The target is a bacterial antitoxin.

Target sequence: MVDVDLIKKKLVQLREYKKQINEFKNITLNQYTNDWKTQRTIERTLQIMVESCLDIANHIISDSSFRLPNNSADTFRILSENKILPNKLMNELIRMVQFRNFIVHNYERIDGSIVTNILKKKLIVFDKFSLQIIKYLKFK

Starting nanobody (VHH), numbered sequentially along the chain: EVQLVESGGGLVQAGGSLRLSCVASGITISNEPMAWYRQPPGNERDWVATIYGGSTLYADSVKGRFTVSRDNAKNTLYLQMNSLEPEDTATYYCWDAWPNIWGQGTLVTVSS

Predicted structure:
């Protein structure tokens, strides 16, 4: 049985993280590259946001007895297979998992232009995910 | 205590427009995920649109014709319905996700 209170808590946290990261929406590549404290803040906050989406997806998969995921990206494929996420959003979330994997594995050459593009153009992905999860919860 | 009250339904000719309102009392809706659903006569309740924060999601059948919005000062959710079709005939309900409450519904009838 899906734990709605857990998912609500995660979605509320995700919205707060998005509000916080929005303070950096207009950061320039130069500003990002030249401030290690800002780099860490942005990267860690984006990592936590992706992990919140993964946590919600894994909870739904477990409670719904869907097939077991082969990896983190596969969690979103499973939600799309079961009509919870449209394919376009699934692919956007998979790209976010790839970005999170770069952060987690301490890739020294994270391209700052990827980060600034995420901040400028891709944060909406988290809102889209939240809306689809809310729609799914009412259906259940 | 906590109530959602829909209004603005009625009879309208195909191609016309209506704006539905959902006034909340006993709760502040400014940060709530809210949605509109509709129940056509003799059918199940269908999802129409969801709003959360500044983001919206629409059913394919209404996309481009309906707009959900919120006025936080009036604690009111709106559904602007344009280019209405007979298939839009239904009782329309607003829903607040976190307390899981529904309004009483407002009937929209679209004539040919």
């Amino acid at each position: 049985m899906v734990d709605v209170d857990l998912i609500k808590k995660k979605l509320v946290q995700l919205r707060e993280y998005k509000k916080q990261i929005n303070e950096f929406k207009n950061i320039t590549l130069n500003q990002y590259t030249n401030d290690w404290k800002t780099q860490r803040t942005i990267e860690r906050t984006l990592q936590i946001m992706v992990e919140s989406c993964l946590d919600i997806a894994n909870h739904i998969i477990s409670d719904s007895s869907f097939r077991l995921p082969n990896n983190s990206a596969d969690t979103f494929r499973i939600l799309s297979e079961n009509k919870i996420l449209p394919n376009k959003l699934m692919n956007e979330l998979i790209r976010m998992v790839q970005f999170r994997n770069f952060i987690v594995h301490n890739y020294e050459r994270i391209d700052g232009s990827i980060v600034t593009n995420i901040l400028k153009k891709k944060l909406i992905v988290f809102d889209k995910f939240s809306l689809q999860i809310i729609k799914y919860l009412k259906f259940k | 205590e906590v109530q959602l009250v829909e209004s603005g339904g009625g009879l309208v000719q195909a191609g016309g427009s209506l704006r539905l309102s959902c006034v909340a009392s006993g709760i502040t809706i400014s940060n709530e995920p809210m949605a509109w659903y509709r129940q056509p006569p003799g059918n199940e309740r269908d999802w129409v649109a969801t709003i959360y924060g500044g983001s919206t999601l629409y059913a394919d059948s209404v996309k481009g014709r309906f707009t959900v919005s919120r006025d936080n000062a009036k604690n009111t959710l709106y559904l602007q319905m344009n280019s209405l079709e007979p298939e839009d005939t239904a009782t329309y309900y607003c829903w607040d996700a976190w307390p899981n409450i529904w309004g009483q519904g407002t009937l929209v009838t679209v004539s040919s």

All structures and verdicts on binding here come from computed predictions of the interface, not from measurements.

## Round 1: T56L

T56, in the binder's CDR2, only grazes target L131. With leucine there, the design ranks far worse than the starting nanobody, which remains the parent sequence. The variant has no reliable pose, and so slight an original contact does not explain the drop.

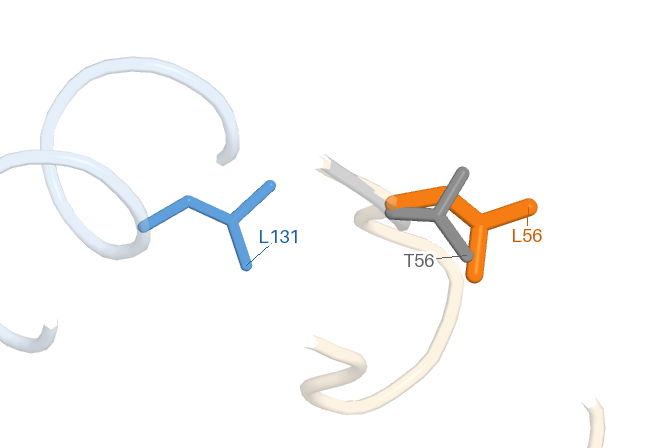
T56L is laid onto the parent's pose beside target L131, with the old side chain in gray, the new one in orange and the target in blue. Dashes in these pictures mark polar contacts in a single prediction; the text counts only contacts that most of the models share.

## Round 2: G53R

G53 in CDR2 lies just within reach of target R15. Arginine is expected to reduce affinity sharply, and the binder's placement becomes uncertain. A long, positive side chain may both crowd this spot and repel R15.

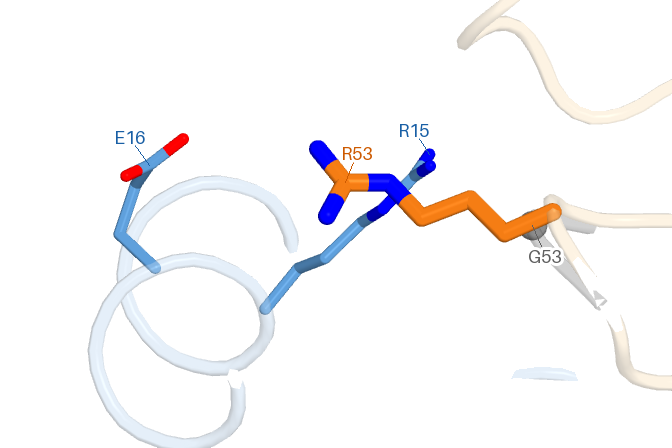
G53R is overlaid on the parent's pose near target R15 and E16.

## Round 3: S55I

S55 in CDR2 hydrogen-bonds to target D127 and rests against both D127 and L131. The edit is predicted to destabilize the complex greatly, leaving no dependable pose. Isoleucine removes the hydroxyl, but the likelier problem is its branched bulk in a tight space.

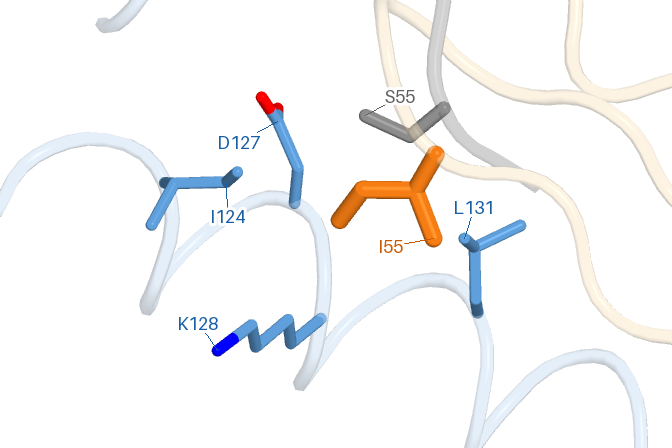
S55I is shown with target I124, D127, K128 and L131.

## Round 4: P33L+T50I+N100Q

P33 in CDR1 sits against target I134, T50 in CDR2 meets target L131, and N100 in CDR3 brushes target K138. Together the edits rank far worse, and no new contacts can be trusted. All three enlarge a side chain and could disturb the fit, but none can be singled out.

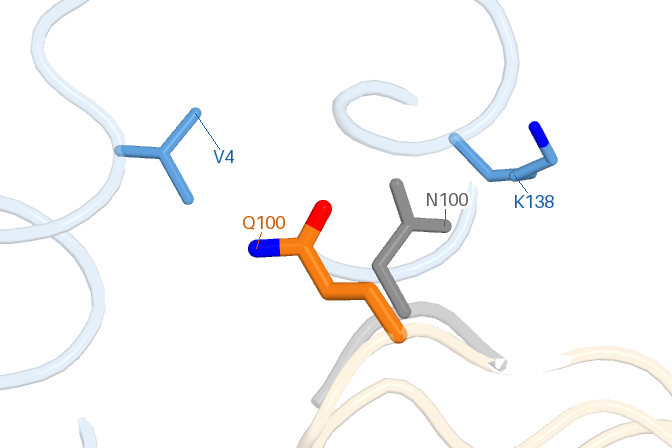
N100Q is superimposed on the parent's pose with target V4 and K138.

## Round 5: Y52L+L57E+W98Y

In CDR2, Y52 lies against target R15, S130 and I134, and L57 against L131. W98 in CDR3 covers target K8 and L11. A large reduction in affinity is expected, and no clear binding mode emerges. Shrinking two aromatics and placing a charge beside L131 may each cost hydrophobic contact.

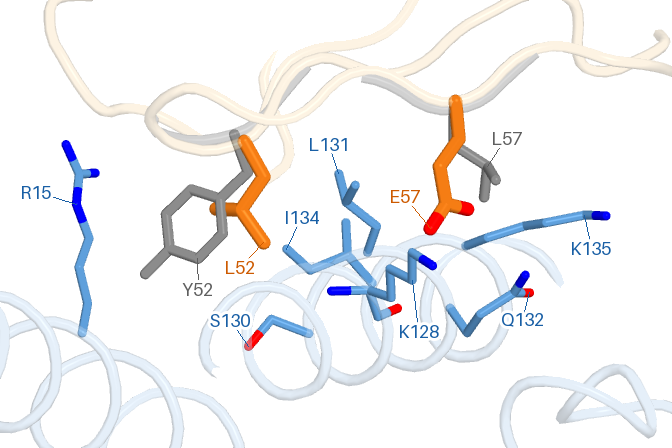
Y52L and L57E are laid onto the parent's pose, with target residues including R15, S130, L131 and I134.

## Round 6: N31W

N31 in CDR1 hydrogen-bonds to target R15 through both backbone and side chain. The tryptophan variant ranks worse than the parent sequence and cannot be placed with confidence. A bulky ring is probably a poor substitute for a small polar partner to the arginine.

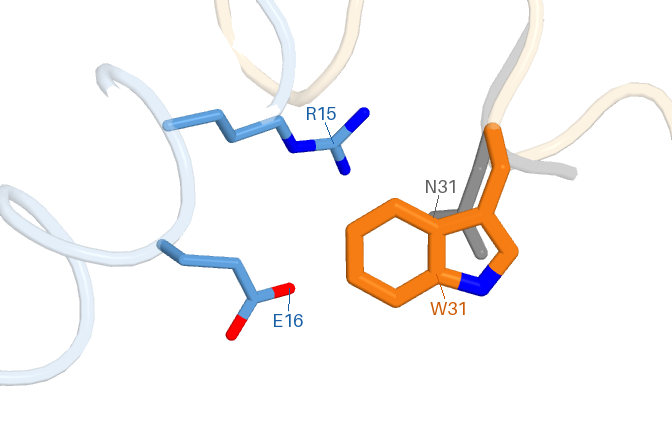
N31W is overlaid on the parent's pose beside target R15 and E16.

## Round 7: N100Y

The binder's N100 makes only glancing contact with target K138. Tyrosine is predicted to destabilize the complex severely. No reliable pose remains to explain why, though asparagine might be supporting the shape of CDR3.

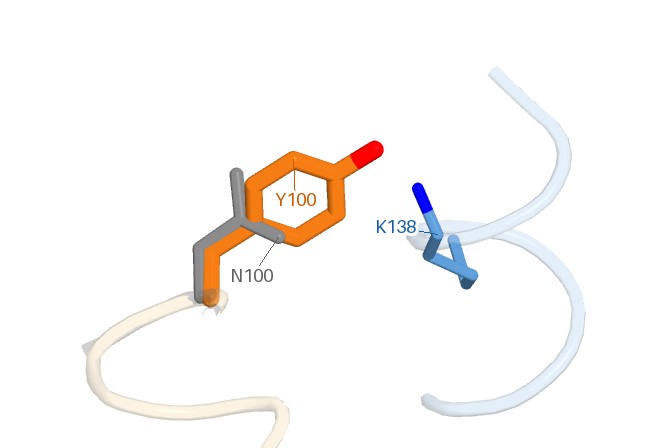
N100Y appears on the parent's pose next to target K138.

## Round 8: I51Y+W95I+W98E

I51 in CDR2 skims target L131. In CDR3, W95 leans on target I134 and K138, and W98 on target K8 and L11. The combination ranks far worse and has no settled pose. Losing two broad tryptophan surfaces is a plausible cause, although I51Y could also disturb the nanobody's own packing.

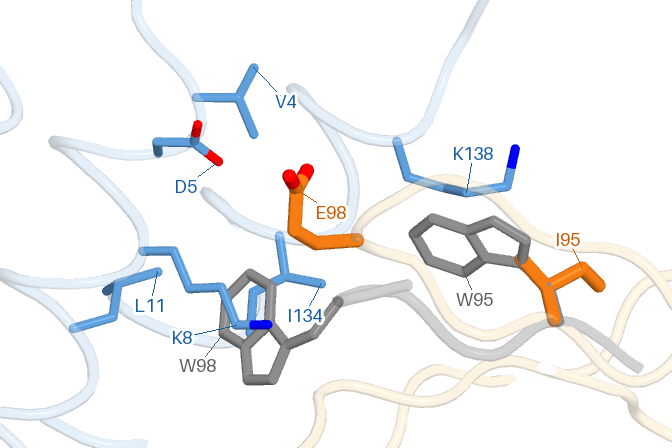
W98E and W95I are shown with target residues including K8, L11, I134 and K138.

## Round 9: Y52E+S55F

The binder's Y52 spans target R15, S130 and I134, while its S55 bonds to target D127 and touches L131. This pair is expected to reduce affinity greatly, and its contacts cannot be assigned. Glutamate probably cannot replace the ring's packing, and phenylalanine may overfill position 55.

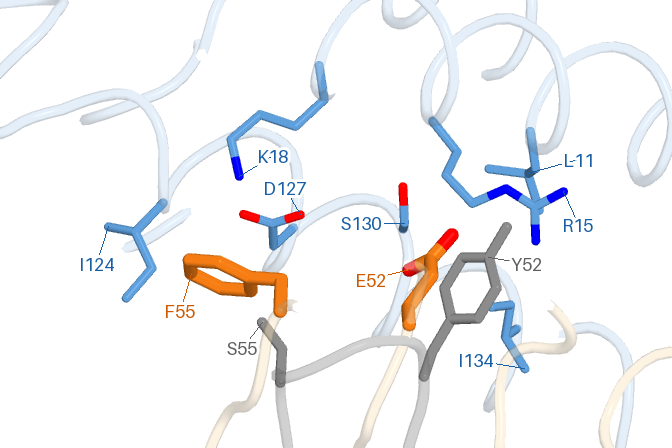
Y52E and S55F appear among target residues including R15, D127, S130 and I134.

## Round 10: Y52W

The binder's Y52, against target R15, S130 and I134, now changes alone. The design ranks far better and becomes the parent sequence. W52 keeps those contacts and also reaches target L11, although binder N31 loses a hydrogen bond to R15. The larger ring likely fills the space between the target's helices more completely.

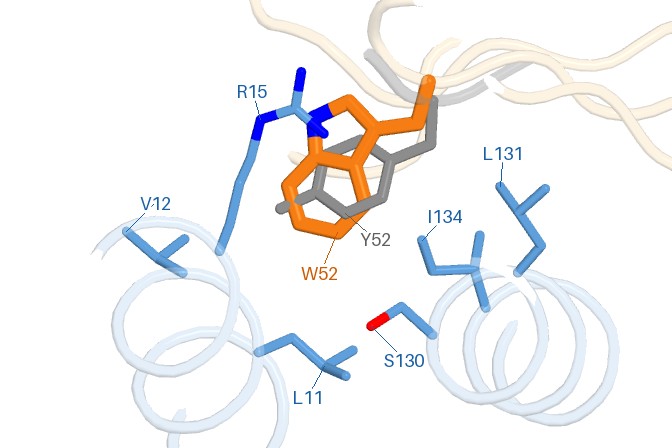
Y52W is shown with target L11, V12, R15, S130, L131 and I134.

## Round 11: G54E+S55A

G54 in CDR2 has no lasting contact with the target, while neighboring S55 touches and hydrogen-bonds to target D127. The pair is expected to enhance affinity, and both edits are carried forward.

A55 lies against target D127 and L131, E54 finds no steady partner, and binder W98 gains contact with target I134. The serine's hydrogen bond appears dispensable, suggesting that small size matters more at 55, but either edit could account for the gain.

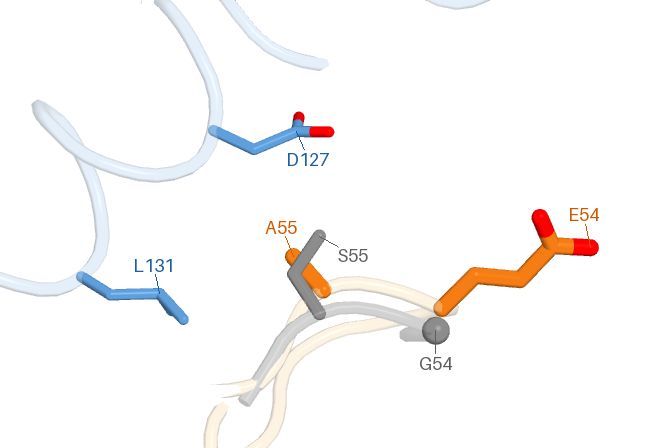
S55A and G54E are drawn with target D127 and L131.

## Round 12: L57V

In the parent sequence, L57 contacts target L131 and Q132. Valine is predicted to destabilize the complex strongly, so leucine stays. V57 still touches L131 but no longer reaches Q132. That loss alone hardly explains so large a drop, and the shorter, beta-branched side chain may also cover L131 less well.

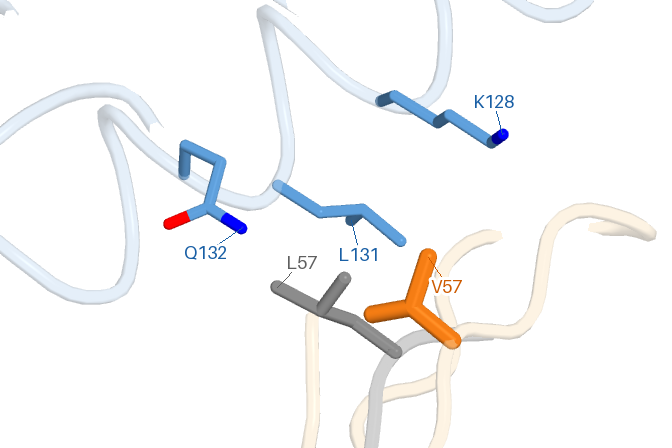
L57V is shown beside target K128, L131 and Q132.

## Round 13: W52Y+A55K

The binder's W52 nestles among target L11, V12, R15, S130, L131 and I134, and its A55 meets target D127 and L131. The variant ranks far worse, with no trustworthy pose. Returning to tyrosine presumably gives up the earlier gain, and lysine may be too long for position 55 despite the acidic D127 nearby.

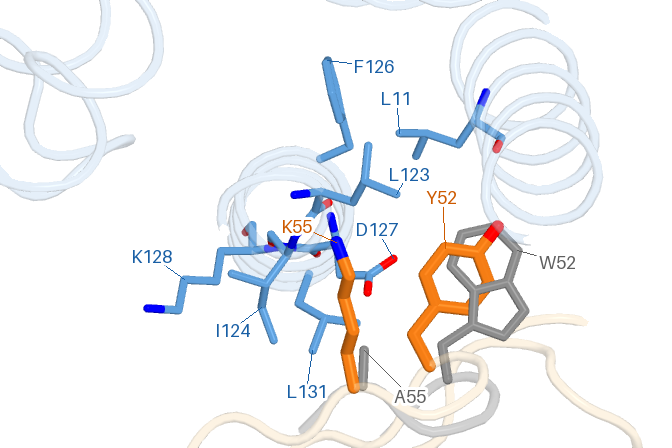
W52Y and A55K are laid onto the parent's pose, with target residues including L11, D127, K128 and L131.

## Round 14: S30E+G53A+A97Q

S30 in CDR1 and G53 in CDR2 only brush target R15, and A97 in CDR3 scarcely reaches target I134. The three edits are predicted to stabilize the complex, and all join the parent sequence.

E30 forms a salt bridge with target K19 and a backbone hydrogen bond to R15. A53 fits against target R15 and D127. Q97 hydrogen-bonds to the backbone of target I134 and lies along K138.

Elsewhere in the binder, N31 regains its bond to R15, T50 meets L131, and the E54 backbone bonds to D127. Binder Y37, W47 and L57 lose contact with target K138, K135 and Q132, respectively. The new loop contacts seem to outweigh those losses, though this round cannot divide the credit.

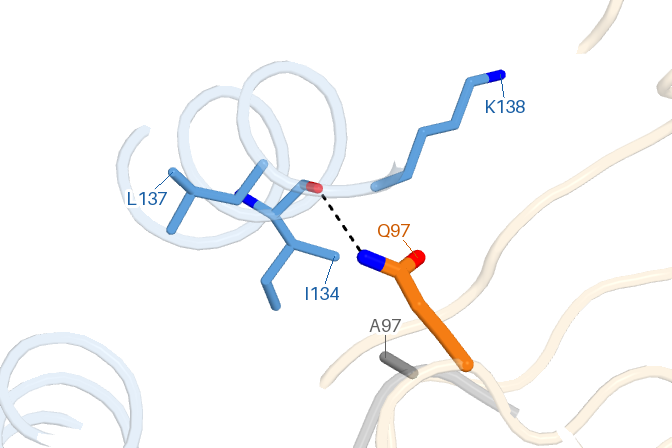
A97Q is shown with target I134, L137 and K138.

## Round 15: N31D

The binder's N31 hydrogen-bonds to target R15. Aspartate leaves predicted affinity about the same, and the parent sequence keeps asparagine. D31 forms a salt bridge with R15, whose benefit may be offset by the cost of stripping water from the charges.

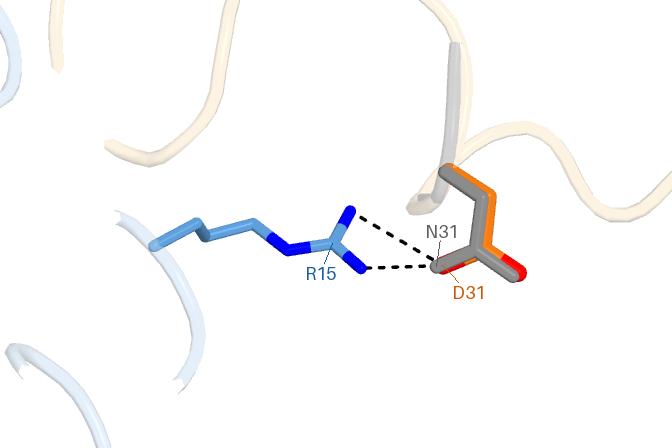
N31D is drawn beside target R15.

## Round 16: A53G+Q97A+P99N

The binder's A53 touches target R15 and D127, and its Q97 engages the target's I134 backbone and K138. P99 in CDR3 has no persistent contact. This set ranks worse and is not kept.

G53 and A97 only graze the target, and N99 finds no partner. Binder E30 loses its salt bridge, N31 its hydrogen bond and T50 its packing, while W47 and L57 recover target K135 and Q132. The two truncations probably loosen the fit, though removing proline could also make CDR3 more flexible.

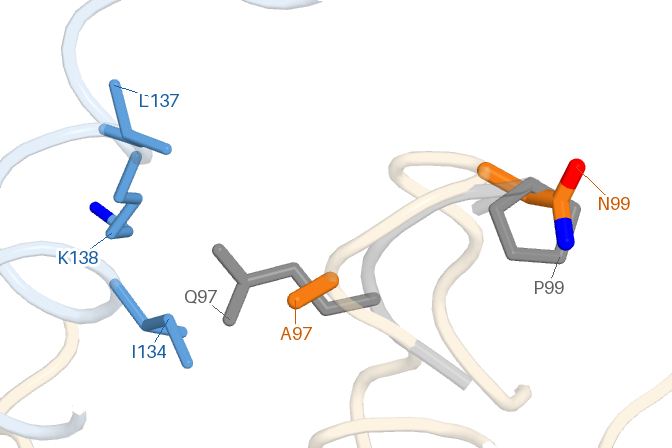
Q97A and P99N appear with target I134, L137 and K138.

## Round 17: A53W+L57F

In CDR2, A53 sits against target R15 and D127, and L57 against target L131. The two aromatics are expected to reduce affinity steeply, and the pose becomes uncertain. Tryptophan probably overfills position 53, as arginine may have, while the effect of L57F cannot be separated.

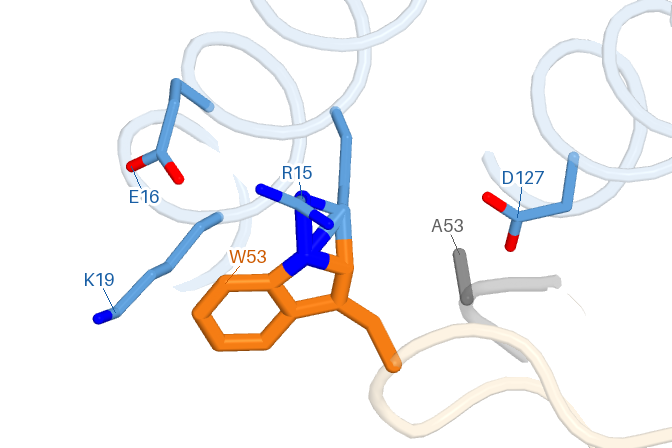
A53W is shown with target R15, E16, K19 and D127.

## Round 18: Q97A

The binder's Q97 bonds to the backbone of target I134 and rests on K138. Alanine is predicted to destabilize the complex, so glutamine stays.

A97 hardly reaches I134. Binder E30 loses its links to target R15 and K19, and T50 leaves L131, while binder Y37, W47 and L57 regain the contacts lost in round 14. This single edit shows that Q97 contributes in its own right, perhaps by setting the angle of the whole nanobody.

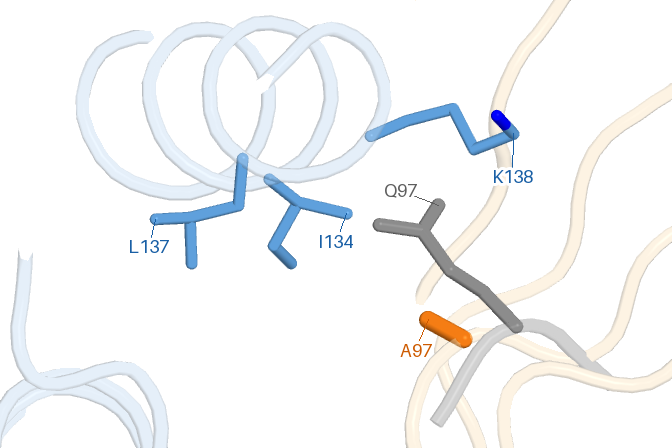
Q97A is drawn with target I134, L137 and K138.

## The final design

The best design comes from round 14. It carries S30E+Y52W+G53A+G54E+S55A+A97Q and ranks far better than the start.

Final sequence: EVQLVESGGGLVQAGGSLRLSCVASGITIENEPMAWYRQPPGNERDWVATIWAEATLYADSVKGRFTVSRDNAKNTLYLQMNSLEPEDTATYYCWDQWPNIWGQGTLVTVSS

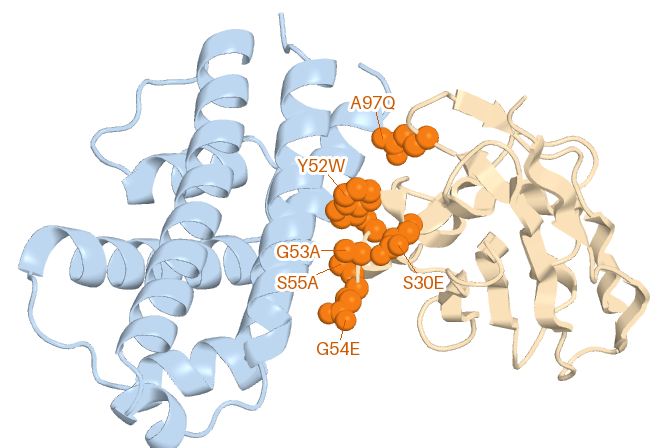
The whole final complex is shown with the target in pale blue, the binder in pale orange and the side chains that differ from the start as orange spheres.

## What this target wants

The predictions favor a large aromatic at binder position 52, where tryptophan bridges the target's helices through L11, V12, R15, S130 and I134. They also favor glutamine at 97, reaching the target's I134 backbone and K138, and leucine over valine at 57, against target L131. Single edits support all three preferences.

Small side chains appear to suit binder positions 53 and 55, beside target D127, although both alanines arrive with other edits. Target R15 accepts either asparagine or aspartate at binder position 31. In the final model, binder E30 and E54 form salt bridges with target K19 and K18, respectively, but neither is tested alone, and E54 also lies near the like charge of D127.

The remaining modelled packing comes from binder P33 on target I134, T50 on L131, W95 on K138, and W98 on K8 and V12. These change only in combinations that rank far worse, so keeping them is prudent, though their individual worth is unknown.

The predictions argue against bulky side chains at 31, 53 and 55 and against a smaller one at 52. They also caution against treating a faint contact as free space, since T56L and N100Y each carry a large predicted cost.